# Nanobody substitutions at the surface of a VapC toxin

The target was a type II toxin-antitoxin system VapC family toxin from the Terrabacteria group.

Target sequence, possibly one domain of the protein: MKIVLDTNVLSELMKPQGSQTVKSWVAAQPRENLFTTSINQAEILGGIAIMPEGKRSKALQELAQAMFTEDFAGQILVFDSDSANCFAQITSDRRKKGKPIA

Starting nanobody, numbered sequentially along the chain: EVQLVESGGGLVRAGGSLRLSCAASLRTSRIRIIDYGWFRQDPGKEREFVAAIRWRLDLKSYPDSVKGRFTISKDNARNAVYLQMNNLKPEDTAVYYCAVQTQRTRSRDEFDYWGQGTQVTVSS

Predicted structure:
Amino acid sequence: MKIVLDTNVLSELMKPQGSQTVKSWVAAQPRENLFTTSINQAEILGGIAIMPEGKRSKALQELAQAMFTEDFAGQILVFDSDSANCFAQITSDRRKKGKPIA
Amino acid sequence: EVQLVESGGGLVRAGGSLRLSCAASLRTSRIRIIDYGWFRQDPGKEREFVAAIRWRLDLKSYPDSVKGRFTISKDNARNAVYLQMNNLKPEDTAVYYCAVQTQRTRSRDEFDYWGQGTQVTVSS
């Protein structure tokens, strides 16, 4: 079952004091089932880019870069016509099995 | 290629604690470990998942059987992973294996490199 993690979930994963419930739930999912989108990626990176420059924003930039290039390698859906179709298929499969989409 | 060596096993009384260590040796600087795990197995039984620390975000997971008693941690500078086992019970007796996944591993769900194991024995 494929799951698309949105910007809010990604933000929680990146916070040291973020929700342990969210972090534990994500950690329990098969890595091959976890996706995000290029729009979510842009939102995360954009949010960091407008932060005041400093140790915190640099650390978050490095963390986000590693997350998208390593953890989501090959699992970032490019948001265009083909990605919209893929997103719809994932959403339909979750609904048919009664599981929420994040 | 990755070589793994576990240590820290031994005999302990029920209610006691042990800390397992696993050191990874990497053949090349182009390989990076992205996931660490601990598994255990008694002779004649299936291998059981015990703990994982995954992703650059250090996301941890445990089965209910050890949750609250065991803690996984890692040291990226040493390519090492640890398992702190507290309040040990006789049913925790097993050979414990560390395992890793690298960024070049072909399987996304499984660990491709495994240690030889270290014995943990918990006496009543």

All structures and binding effects here were model predictions, and experiments might show something different.

## The CDR2 loop

The first step made p.Arg56Leu/p.Leu57Phe. Binder Arg56 had lain against target Ala66 and Glu70, with a salt bridge to Glu70 and a backbone hydrogen bond to Asp71. Binder Leu57 had touched the target's hydrophobic Leu13, Met14, Leu63 and Met67. With both substitutions introduced, predicted affinity fell, and the starting design remained the parent, the best design so far. The variant could not be placed reliably. Either the lost charge or the bulkier ring might have been responsible.

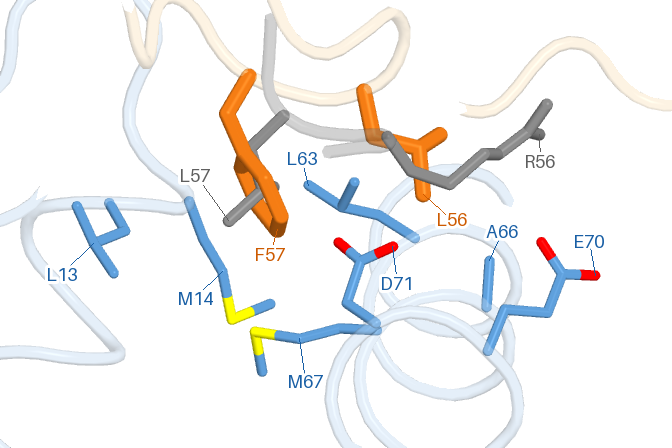
Binder p.Arg56Leu/p.Leu57Phe near target Leu13, Met67 and Glu70, with old side chains gray, new ones orange and target residues blue. These views use one predicted model apiece and draw its polar contacts as dashes; a bond that most other predictions lack is treated as absent in the text.

Next, p.Arg54Leu replaced an arginine that only grazed target Ala27 and Arg31. According to the model, it likely diminished binding. No dependable complex emerged, but the result suggested that this lightly engaged position needed a polar or positive group.

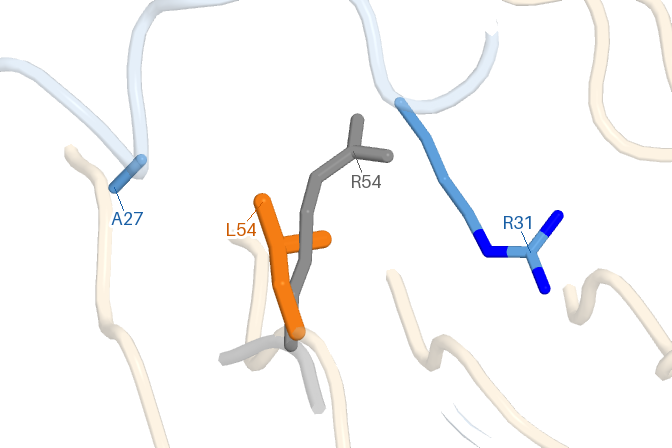
Binder p.Arg54Leu beside target Ala27 and Arg31.

The substitution p.Leu57Ile altered the branching of the side chain facing target Leu13, Met14, Leu63 and Met67. Bearing it, the binder was predicted to bind about as strongly as the parent, which was retained. Isoleucine kept these contacts except Met14, while binder Leu59 lost touch with target Leu13. The patch apparently tolerated another aliphatic residue of the same size.

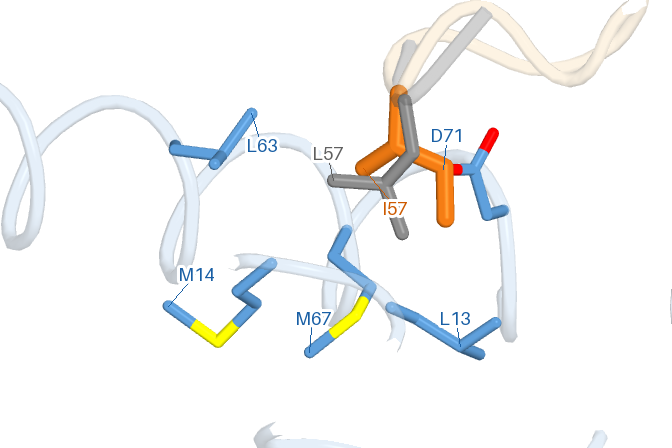
Binder p.Leu57Ile among target Leu13, Met14, Leu63 and Met67.

In p.Arg54Lys/p.Ser61Ala, the residues replaced were the arginine skirting target Ala27 and Arg31 and a serine resting on Ala27. With this pair introduced, computed affinity rose, and the variant became the parent. Lys54 lay against target Ala27 and hydrogen-bonded to its backbone, Ala61 touched target Ala27 and Ala28, and binder Trp55 gained contact with target Met67. An amine suits the exposed carbonyls at the end of a helix, and a methyl group suits an alanine surface, so either substitution could have helped.

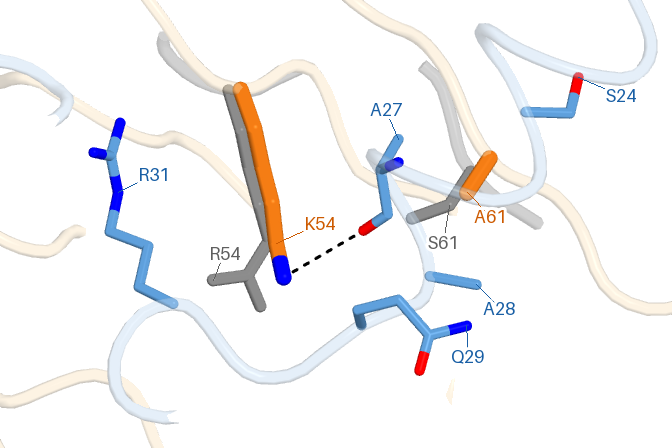
Binder p.Arg54Lys/p.Ser61Ala near target Ala27, Ala28, Gln29 and Arg31.

## CDR1 and CDR3 near target Arg31, Glu32 and Glu70

The following step made p.Tyr36Met/p.Asp109Gly. Binder Tyr36 had no persistent target contact, and Asp109 brushed target Glu32. The model indicated that the pair likely enhanced binding greatly, and both were carried forward. Met36 made no lasting contact either, and Gly109 only skimmed Glu32, but CDR2 shifted. Binder Arg56 gained target Leu63 and Met67, Lys54 exchanged side-chain packing with Ala27 for Arg31, and Trp55 left Val26 and Arg31. Removing a carboxylate near Glu32 plausibly relieved repulsion, although an indirect effect of Met36 could not be excluded.

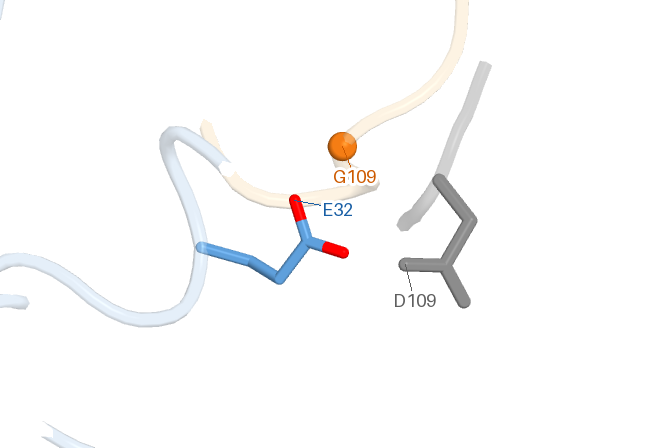
Binder p.Asp109Gly beside target Glu32, with the old binder laid onto the new pose.

The pair p.Asp35Thr/p.Arg106Ala replaced an aspartate salt-bridged to target Arg31 and an arginine in marginal contact with target Ala73. Bearing these substitutions, the binder was expected to bind less strongly, and they were discarded. Thr35 had no stable partner, while Ala106 settled against Arg31. The lost salt bridge was the likelier cause, though neither substitution was tried alone.

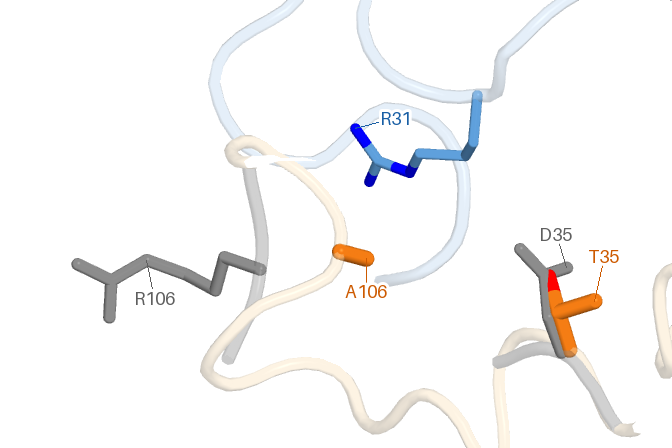
Binder p.Asp35Thr/p.Arg106Ala near target Arg31, with the old binder laid onto the new pose.

Then p.Gln103Asn shortened a CDR3 residue that had no regular contact with the target. With it introduced, predicted affinity increased, giving a new parent. Asn103 itself just reached target Glu70, but binder Arg108 now lay against target Arg31 and Glu32, despite sharing the charge of Arg31. The shorter amide may have helped indirectly by letting the loop seat Arg108.

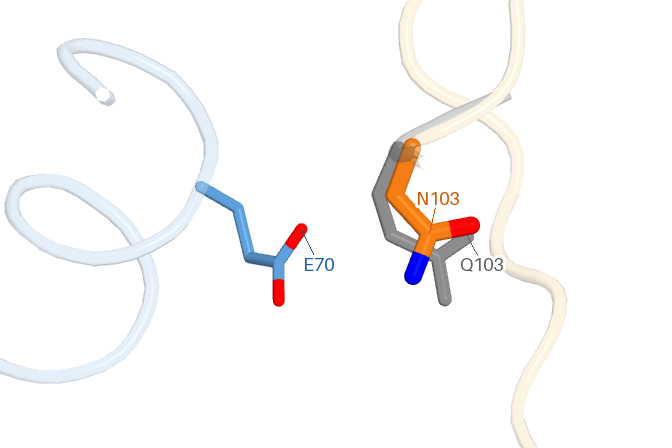
Binder p.Gln103Asn near target Glu70.

## Contacts across CDR2 and CDR3

Two side chains were shortened in p.Lys54Ser/p.Leu57Ala. Binder Lys54 had hydrogen-bonded to the backbone of target Ala27 and Gln29 and leaned on Arg31, while Leu57 had met target Leu13, Leu63 and Met67. By the model's account, the pair likely diminished binding severely, and the parent stood. The variant's position was uncertain. Serine probably could not reach the backbone, and alanine would have covered little of the hydrophobic patch.

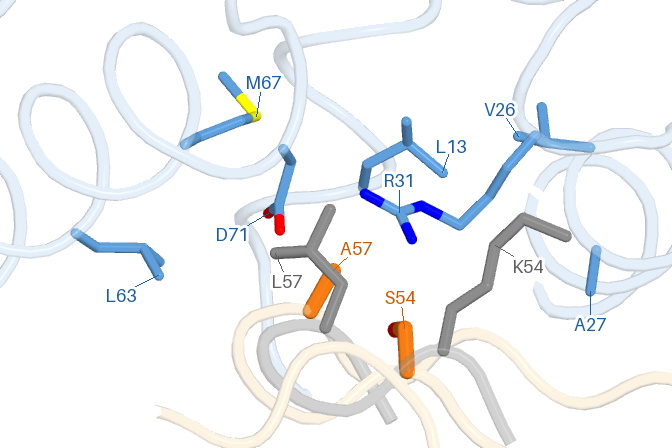
Binder p.Lys54Ser/p.Leu57Ala near target Leu13, Ala27, Arg31, Leu63 and Met67.

The step p.Lys54Arg/p.Gly109Glu changed the same backbone-bonded lysine and the glycine at the edge of target Glu32. Bearing both, the binder was predicted to bind much less strongly, so neither was kept. Arg54 preserved the hydrogen bonds and touched target Ala27 and Arg31. Binder Gln101 gained a hydrogen bond to Arg31, while Ile34 lost contact with it. Glu109, however, pressed its negative charge against Glu32. That repulsion seemed the better explanation and agreed with the earlier gain when Asp109 was removed.

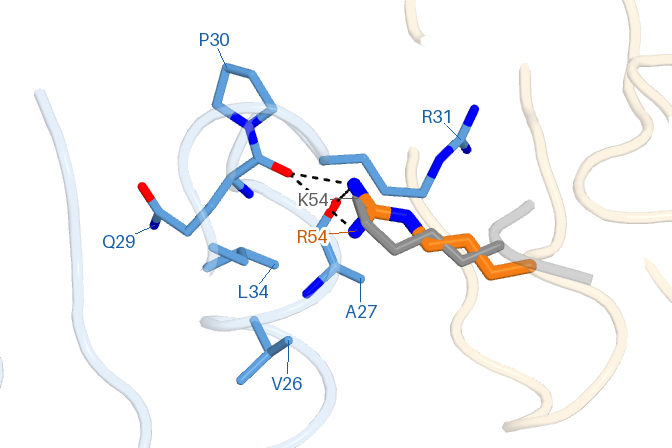
Binder p.Lys54Arg near target Ala27, Gln29 and Arg31.

Two arginines were exchanged in p.Arg56Lys/p.Arg108His. Binder Arg56 had stretched across target Leu63, Ala66, Met67, Glu70 and Asp71, its salt bridge now going to Asp71. Binder Arg108 had touched target Arg31 and Glu32 and hydrogen-bonded to Gln75 and the backbone of Glu70 and Asp71. With the pair introduced, computed affinity fell sharply, and the parent was retained. The model found no convincing arrangement. A guanidinium group can donate hydrogen bonds in several directions, which lysine and histidine may have failed to reproduce at one or both sites.

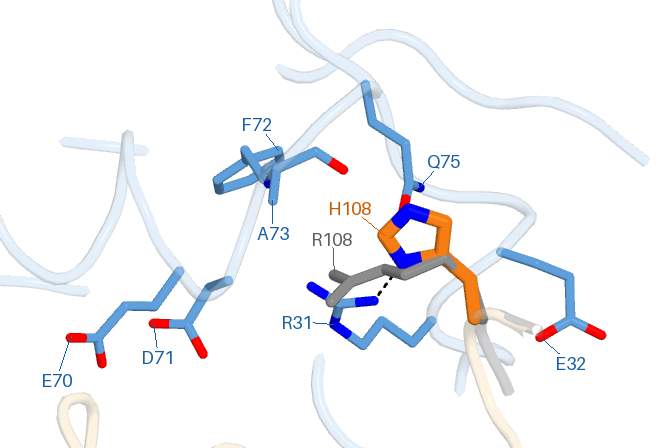
Binder p.Arg108His near target Arg31, Glu32, Glu70, Asp71 and Gln75.

Next came p.Asn103Glu, at the residue lightly touching target Glu70. The model suggested that it likely weakened binding greatly, and it was set aside. Glu103 held no lasting contact. Binder Ile34 gained target Asp71 and Gly109 made a backbone hydrogen bond to target Glu32, but both Asp35 and Lys54 parted from target Arg31, breaking the Asp35 salt bridge. A negative charge near Glu70 may have displaced the loops.

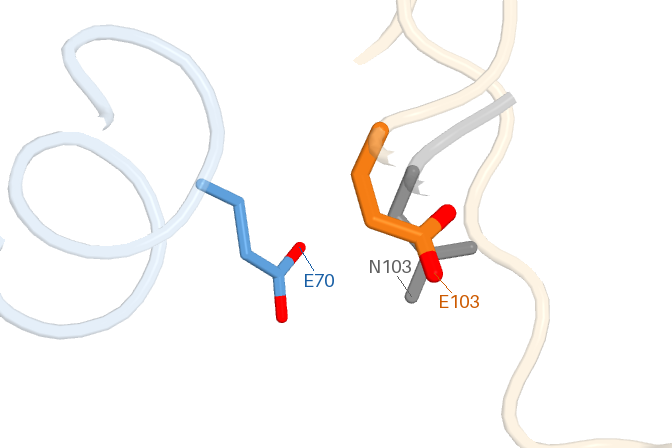
Binder p.Asn103Glu near target Glu70.

The pair p.Arg56Asn/p.Leu59Tyr replaced the arginine bridged to target Asp71 and a leucine nestled among target Leu13, Lys23, Val26 and Ala27. So substituted, the binder was expected to bind far less strongly, and the parent stayed. Its placement was unreliable. Asparagine lacked the reach and charge of arginine, and tyrosine may have been too large for the leucine's site.

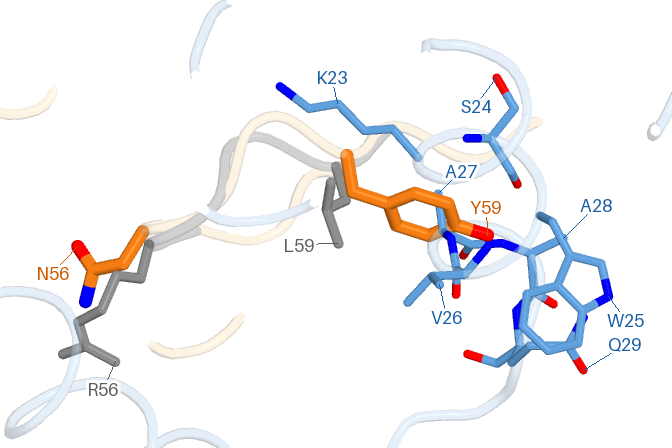
Binder p.Arg56Asn/p.Leu59Tyr near target Lys23, Val26 and Ala27, with the variant laid onto the earlier design's pose.

## The acidic rim

In p.Arg32Leu/p.Gly109His, binder Arg32 had touched and salt-bridged target Glu70, and Gly109 had skimmed target Glu32. With these substitutions introduced, predicted affinity held roughly steady, and the parent was unchanged. Leu32 still touched Glu70, His109 rested on Glu32, and binder Asn103 gained a hydrogen bond to Glu70. The salt bridge therefore seemed dispensable, or was offset by the new contacts. Position 109 evidently had room for a larger residue that was not acidic.

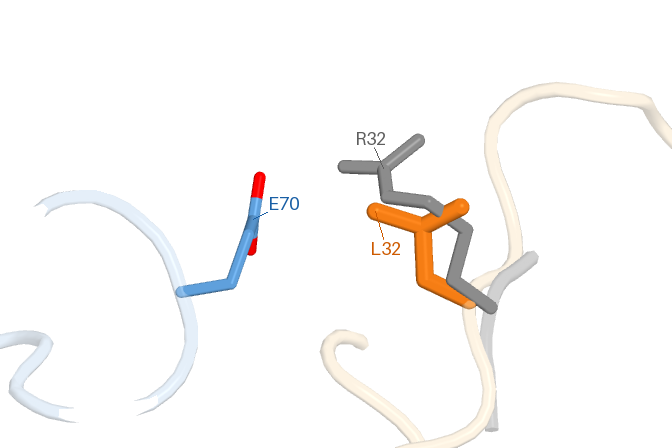
Binder p.Arg32Leu beside target Glu70.

## CDR2 against the target helices

The substitution p.Leu59Asn changed the leucine lying among target Leu13, Lys23, Val26 and Ala27. From the model's estimate, it likely diminished binding markedly, and it was dropped. No trustworthy complex was obtained. Because asparagine is close to leucine in size, the loss probably came from putting a polar amide on a largely nonpolar surface.

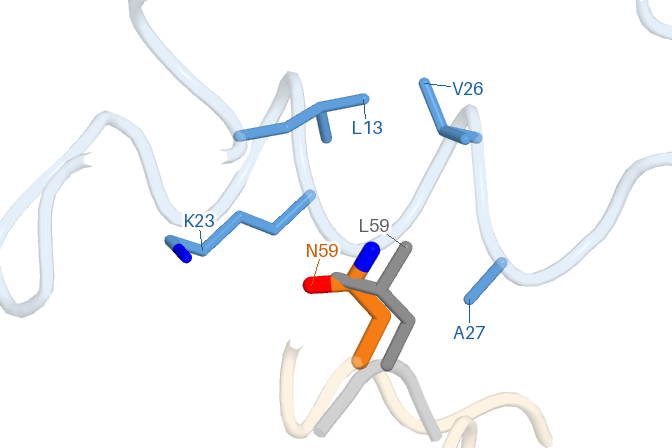
Binder p.Leu59Asn among target Leu13, Lys23, Val26 and Ala27.

With p.Lys54Glu, the charge was reversed on the residue bonded to the backbone of target Ala27 and Gln29. This binder was predicted to bind much less strongly than the parent, which was kept. The model could not settle on a pose. A carboxylate cannot donate hydrogen bonds to carbonyls, and the neighboring target Arg31 apparently did not compensate.

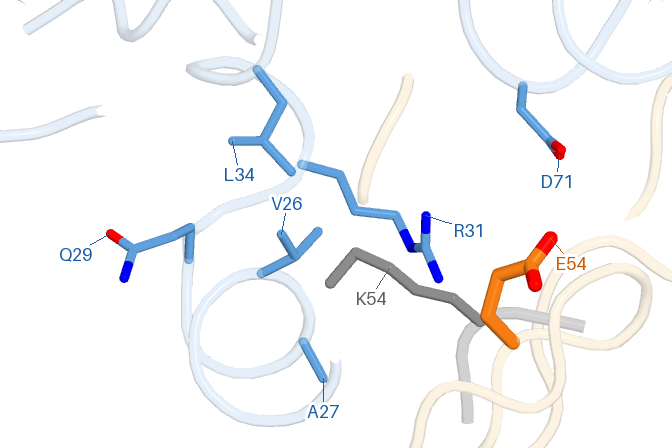
Binder p.Lys54Glu near target Ala27, Gln29 and Arg31.

Then p.Arg56Tyr replaced the arginine running from target Leu63 and Met67 to Asp71. With it introduced, computed affinity dropped steeply, and the variant was not kept. Its geometry remained unresolved. Tyrosine offered nonpolar surface but no salt bridge, which suggested that this site wanted both a flexible aliphatic stem and a positive tip.

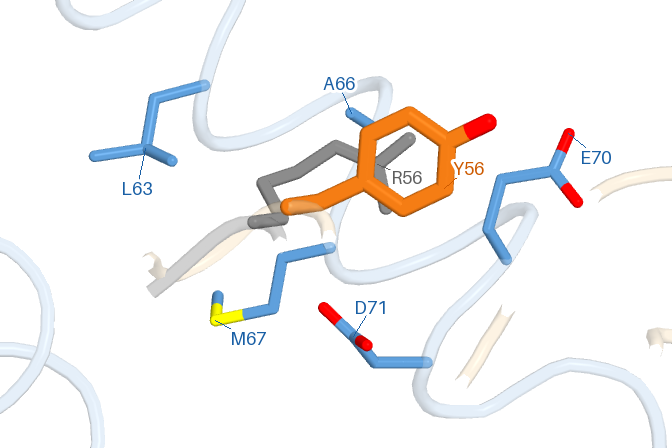
Binder p.Arg56Tyr near target Leu63, Met67, Glu70 and Asp71.

The pair p.Lys54Leu/p.Asn103Asp changed the lysine bonded to the target backbone at Ala27 and Gln29 and the asparagine bordering target Glu70. The model judged that it likely diminished binding greatly, so the parent remained. No credible pose was found. Both substitutions echoed earlier losses, as leucine removed the donor at 54 and aspartate brought negative charge to 103, but their shares could not be separated.

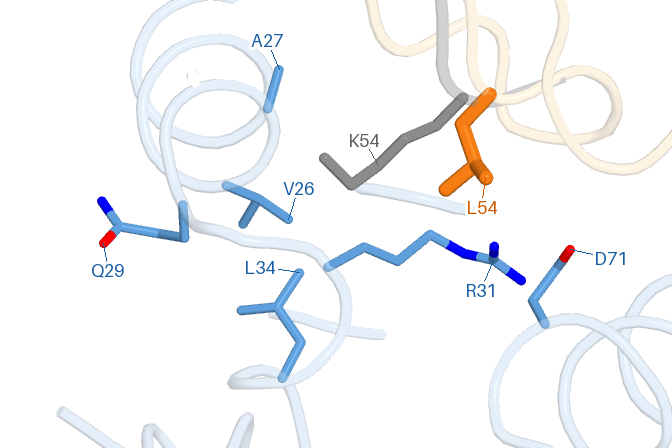
Binder p.Lys54Leu near target Ala27, Gln29 and Arg31.

## What the target wanted

The best design carried p.Tyr36Met/p.Arg54Lys/p.Ser61Ala/p.Gln103Asn/p.Asp109Gly. It was predicted to bind far better than the starting nanobody, with a confidently modelled interface.

Final sequence: EVQLVESGGGLVRAGGSLRLSCAASLRTSRIRIIDMGWFRQDPGKEREFVAAIKWRLDLKAYPDSVKGRFTISKDNARNAVYLQMNNLKPEDTAVYYCAVQTNRTRSRGEFDYWGQGTQVTVSS

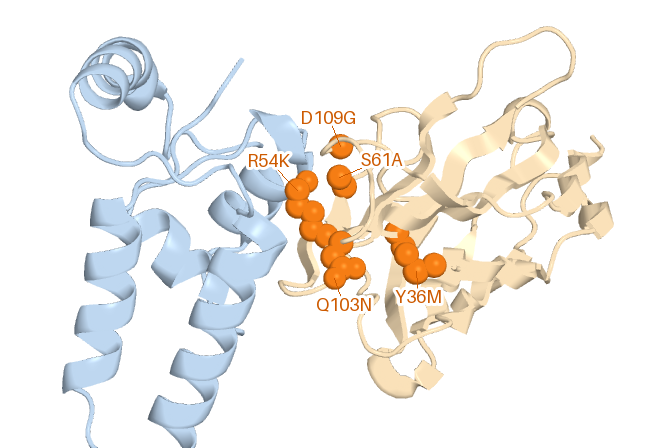
The final complex, with the target pale blue, the binder pale orange and side chains that differ from the start as orange spheres.

The predictions favored an interface centered on CDR2. At binder position 54 they favored a long, positive donor, preferably lysine, for the target backbone at Ala27 and Gln29. Position 56 did best with arginine, spanning target Leu63 and Met67 to reach Asp71. Medium aliphatic residues suited the hydrophobic surface around target Leu13, with leucine or isoleucine at 57 and leucine at 59. Alanine at 61 fitted against target Ala27.

Around this core, the predictions favored keeping binder Asp35 opposite target Arg31, a short neutral amide at 103, and Arg108 with its hydrogen bonds, although the evidence for 35, 61 and 108 came from paired substitutions. Met36 accompanied a large gain without steadily touching the target, and binder positions 32 and 109 appeared to allow some variety. The changes to avoid, by these predictions, were acidic residues at 103 and 109 near target Glu70 and Glu32, loss of the positive donor at 54, replacement of Arg56, and a polar residue at 59.